Designing a minibinder against a starvation-inducible DNA-binding protein

How can a small protein grip a surface where hydrophobic side chains lie among charged ones? Covering the former releases water, but burying the latter is costly unless they find polar partners. This is the problem posed by a largely helical site on the starvation-inducible DNA-binding protein from Actinomycetota.

Target sequence: MGTRSTALDEAVRSEVGHLLEGVAVDLIALSLNLKQAHWHVQGPTFKQVHEQLDEVLADVRTYSDDAAERAITLEVSIDGRPAAVAKSSVADFRTGWLDAQEAVALVADELGAVAARAREALPTLEEKDPISHDLVVQIVSGLEKHLWMLRAQTR

Starting minibinder, 82 residues: GLEELLEEKDEFIADFERRYKKKQEYAKRVFENVDPALLIGDDENSRYAKLEAFDIEKAFGRLERDKADFFADFDARLAALQ

All structures and binding outcomes here are computed rather than measured. Each trial mutates the parent, meaning the best design so far, and is compared with it. Mutations are always in the binder.

What happens when helix 1 receives K22Y and V30R? The variant is predicted to bind far worse and is set aside. In the parent, K22 forms a salt bridge with target E126 and lies against target P130, while V30 touches target A7. The variant cannot be placed reliably on the target, so neither its contacts nor the mutation responsible can be identified.

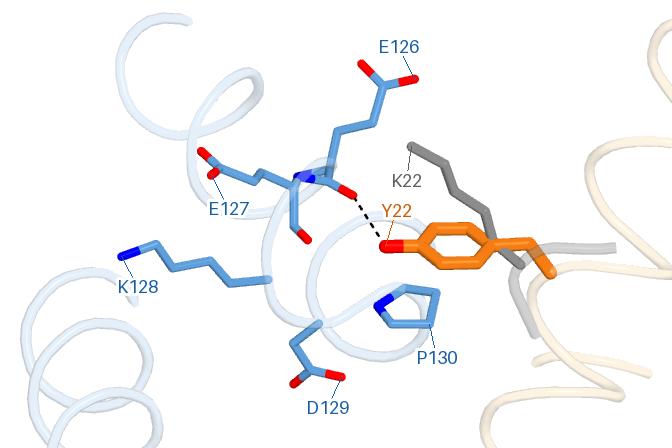
K22Y beside target E126 to P130, with the old side chain gray, the new one orange and target residues blue. Throughout, dashed lines are the polar contacts of just the one model drawn; the discussion ignores those that don't recur across predictions.

How do R18E and K23R fare in the same helix? They are expected to hurt greatly, and the parent stays. Its R18 pairs with target E126, and its K23 with target D134. No dependable model of the new complex emerges. K23R preserves charge, so repulsion between E18 and target E126 is a plausible cause, though it is not tested alone.

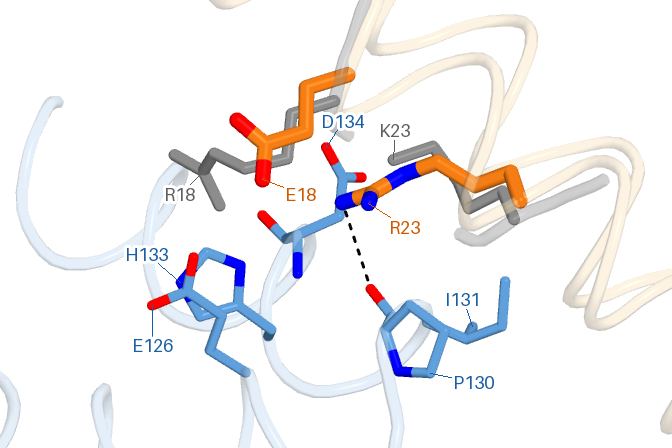
R18E and K23R with target E126, I131 and D134.

What of K23V in helix 1 with N45D in helix 3? This pair is predicted to stabilize the complex and is carried forward. V23 gives up the lysine's salt bridge to target D134 but still touches target I131, a natural partner for a small hydrophobic side chain. N45 only grazes target S5, whereas D45 pairs with target R4. Either change could supply the gain.

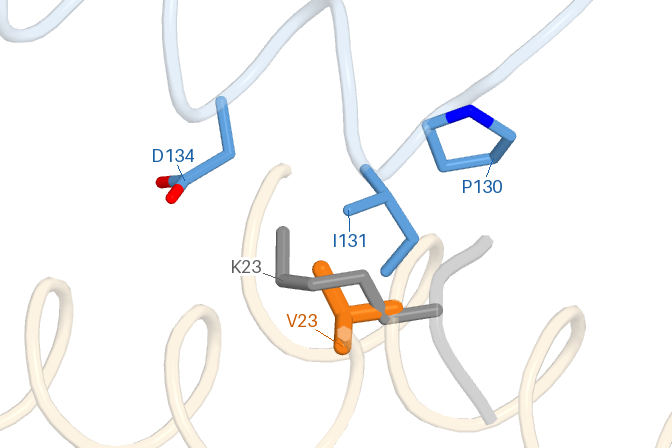
K23V with target P130, I131 and D134.

Do F54R and D66A, both in helix 3, make a difference? They are expected to help, and both join the parent. Position 54 goes from no lasting contact to brushing target T73, and binder position 66 skims target Q138 before and after. Elsewhere, binder L63 settles against target D134, while D45 loses its bridge to target R4. These contacts do not clearly explain the improvement.

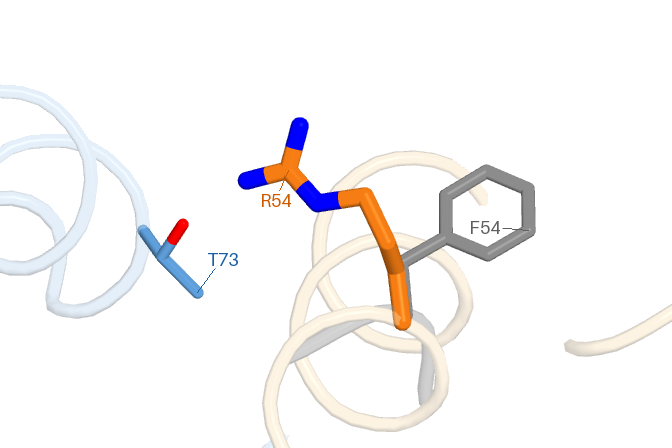
F54R beside target T73.

What follows from E52D and D55I in helix 3? The complex is predicted to be strongly destabilized, so neither is kept. Both original carboxylates pair with target R70, and D55 also hydrogen-bonds to target T73. Shortening one acid and removing the other may leave that arginine poorly matched, but there is no trustworthy structure to confirm this.

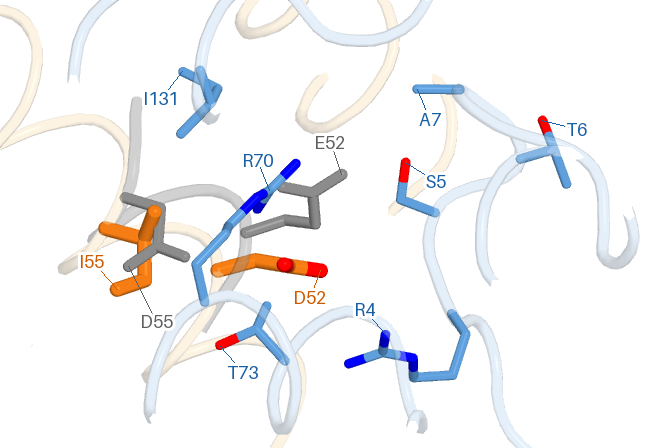
E52D and D55I with target T6, R70 and T73.

How does helix 1 respond to R18N and R19K? Predicted binding is worse, and the parent is retained. The arginines form salt bridges with target E126 and D134, respectively. N18 has no steady partner, and K19, although still positive, merely brushes target H133. Binder D55 and L63 lose some packing too. Arginine's reach and broad charged tip may suit these acids better.

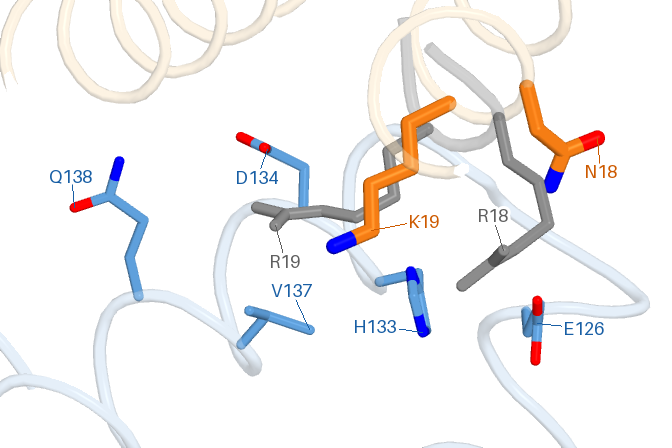
R18N and R19K with target E126, H133 and D134.

And if R19E in helix 1 accompanies R54N in helix 3? The pair is expected to hurt severely and is dropped. R19 bridges to target D134 and rests on target V137; E19 instead hydrogen-bonds to target H133 and sits near the like charge of target E126. Binder R18 also loses its salt bridge, and position 54 its faint touch on target T73. Placing an acid among acids seems the likelier culprit.

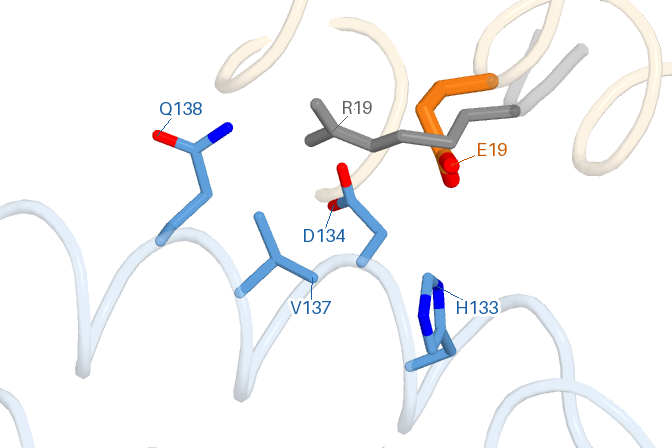
R19E with target H133, D134 and V137.

What do R29Y in helix 1 and V34N in the following loop do? Predicted binding is about the same, so the parent stands. Y29 rests on target A7, which R29 hardly reaches, and N34 replaces valine's packing against target S5 with a hydrogen bond to its backbone. Contacts with this target loop may only just repay the cost of ordering it and displacing water.

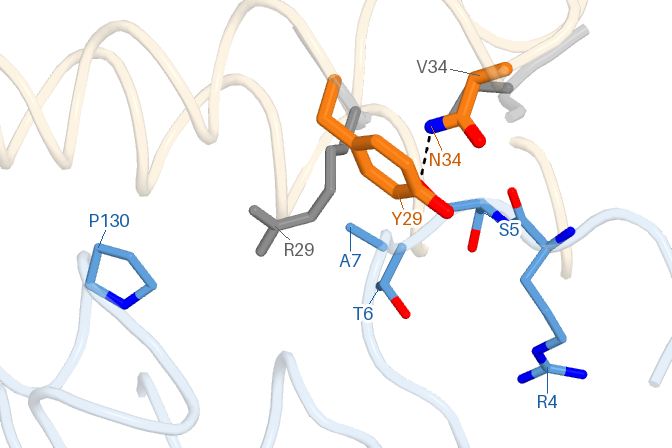
R29Y and V34N with target S5, T6 and A7.

Where do D55W and A66E in helix 3 lead? Little change is expected, and they are not adopted. W55 loses the salt bridge to target R70 but spreads across target D66, E69, R70, T73, I131 and L135, still hydrogen-bonding to T73. Binder E66 gains a hydrogen bond to target Q138. Elsewhere in the binder, R29 and A59 gain packing, V23 and L51 lose it, and R19 loses its salt bridge. Gains and losses appear to cancel.

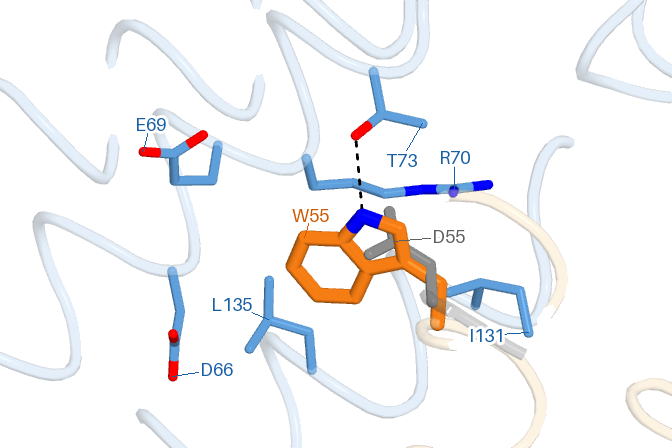
D55W with target E69, R70, T73, I131 and L135.

What does V30Y in helix 1 do by itself? The variant is predicted to bind better and becomes the parent. Valine now only grazes target A7, and tyrosine is just as lightly in touch with target R4 and S5. Binder R62, however, gains a hydrogen bond to the backbone of target I131. The benefit belongs to V30Y but may be indirect, since its own contacts explain little.

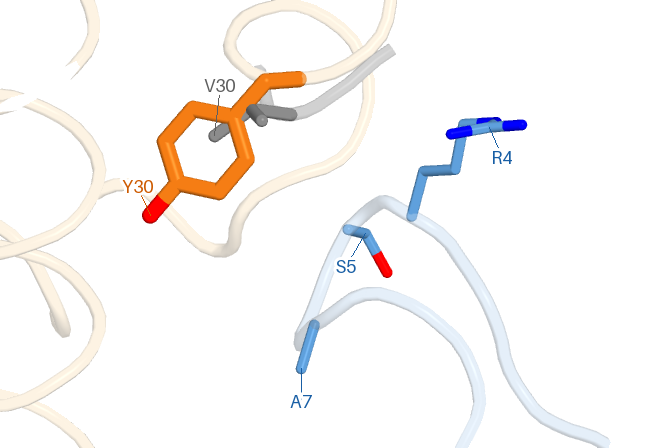
V30Y with target R4, S5 and A7.

How does helix 3 fare with D55F and R62Y? These mutations are predicted to destabilize the complex and are left behind. F55 lies against target E69, R70 and T73 without the aspartate's salt bridge or hydrogen bond. Y62 still touches target L135 and Q138 but lacks the arginine's bonds to target D134 and the I131 backbone. Added packing, including some by binder R29 and Y48, apparently fails to repay these polar losses.

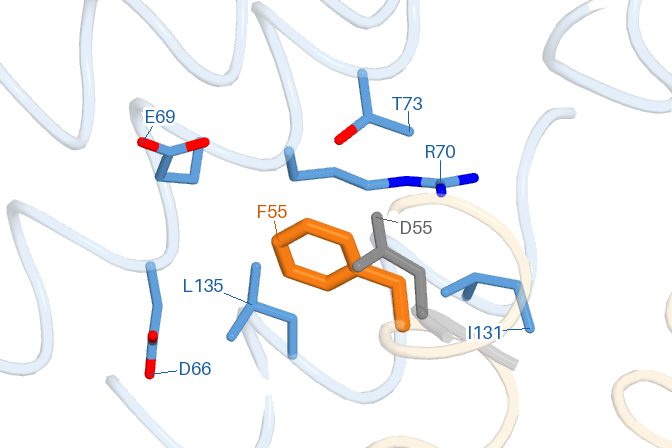
D55F with target E69, R70 and T73.

What about Y48R and R62W, also in helix 3? They are expected to hurt, leaving the parent in place. Y48 rests on target T73 and E75; R48 forms a salt bridge with that glutamate but approaches the positive target R4. W62 keeps the packing on target L135 and Q138 without arginine's polar bonds. Repulsion and lost bonds could both contribute.

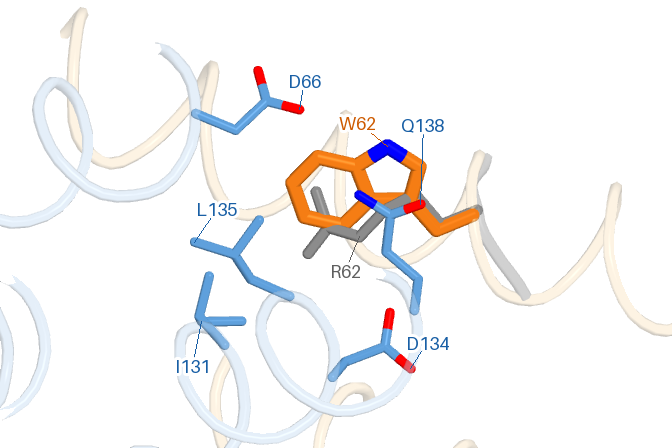
R62W with target I131, D134, L135 and Q138.

What is the effect of E52Q alone, in helix 3? The variant is predicted to bind worse and is not kept. Glutamine is about the size of glutamate but neutral, and it exchanges the salt bridge to target R70 for packing on target T73 and a hydrogen bond to that residue's backbone. This clean comparison suggests that the charge at position 52 matters.

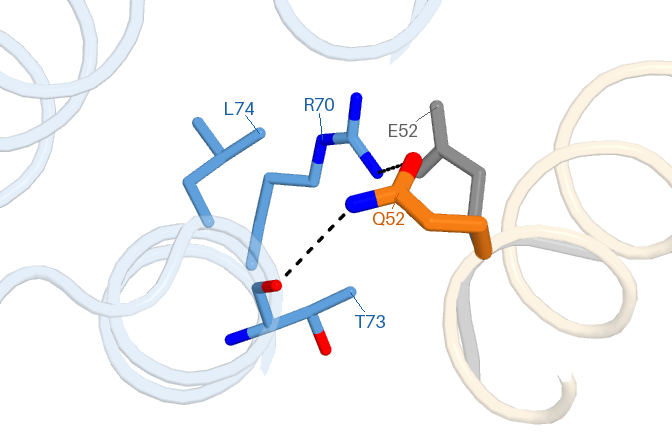
E52Q with target R70, T73 and L74.

What comes of K22R in helix 1 with R62K in helix 3? A less stable complex is predicted, so the parent remains. R22 keeps lysine's packing and adds a salt bridge to target E126, but binder R18 loses its own. K62 pairs with target D66 and makes a backbone hydrogen bond with target Q138, abandoning target D134 and I131. Conserving charge does not necessarily conserve partners.

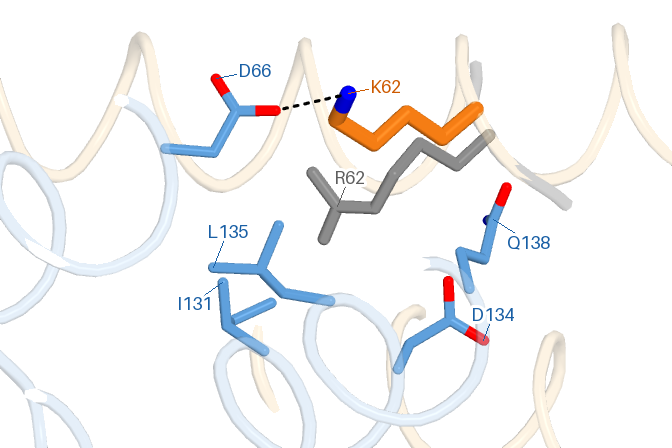
R62K with target D66, I131, D134 and Q138.

And when R62K is paired with K22Y? This is also expected to hurt and is discarded. Y22 lies against target E126 and P130 just as lysine does, while K62 again turns from target D134 to target D66. The shared R62K is the simplest explanation for both trials, although neither isolates it.

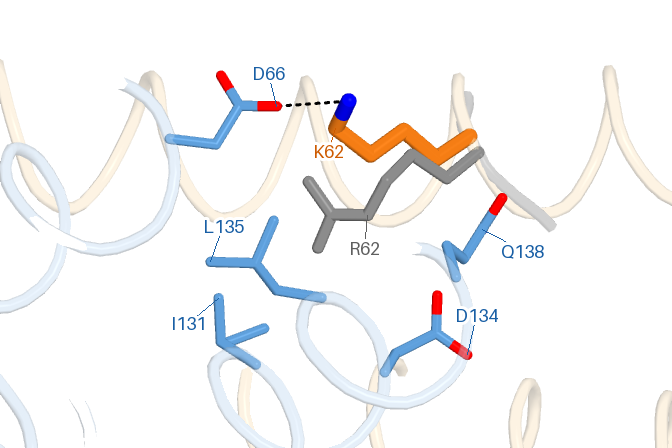
R62K with target D66, D134, L135 and Q138.

How do K22H in helix 1 and D55E in helix 3 compare with the parent? Predicted binding is essentially unchanged, and the parent is kept. H22 touches target P130 but no longer E126, and binder V23 also reaches that proline. E55 stays against target R70 and T73 without aspartate's polar bonds, suggesting that those bonds can be spared here.

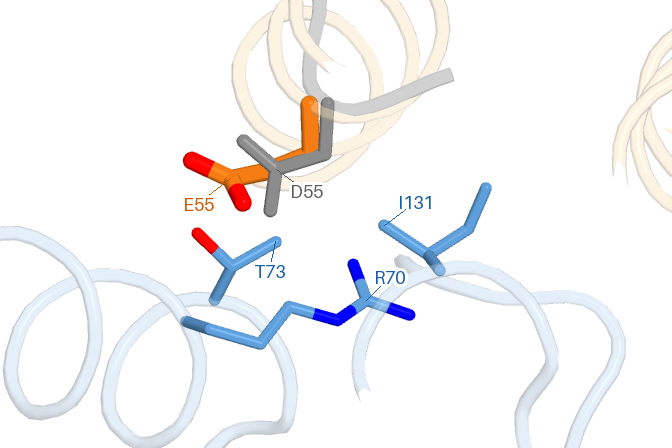
D55E with target R70, T73 and I131.

The best design overall carries K23V, V30Y, N45D, F54R and D66A. It is predicted to bind far better than the start, with a confidently modelled interface.

Final sequence: GLEELLEEKDEFIADFERRYKKVQEYAKRYFENVDPALLIGDDEDSRYAKLEARDIEKAFGRLERAKADFFADFDARLAALQ

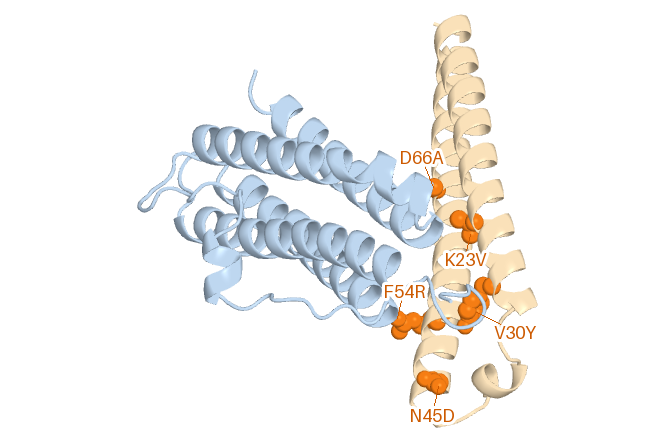
The final complex, with the target pale blue, the binder pale orange and side chains that differ from the start as orange spheres.

What, then, does this target want? The predictions favor a hydrophobic center bordered by matched charges. Binder V23, Y26, I56 and A59 cover target I131, while binder Y48 and L51 rest on target T73, although most of these positions are never varied. Around them, the predictions favor arginines at 18 and 19 facing target E126 and D134, glutamate at 52 facing target R70, and arginine at 62 reaching target D134 and the I131 backbone. Tyrosine is preferred to valine at 30 despite little direct contact.

Position 55 appears more permissive, accepting glutamate or tryptophan in the combinations tried, though variants with isoleucine or phenylalanine fare worse. The predictions argue against acids at 18 or 19, against neutralizing 52, and against replacing R62 with lysine or an aromatic residue. They give no reason to expect that extra packing will improve binding when it displaces well-placed polar bonds.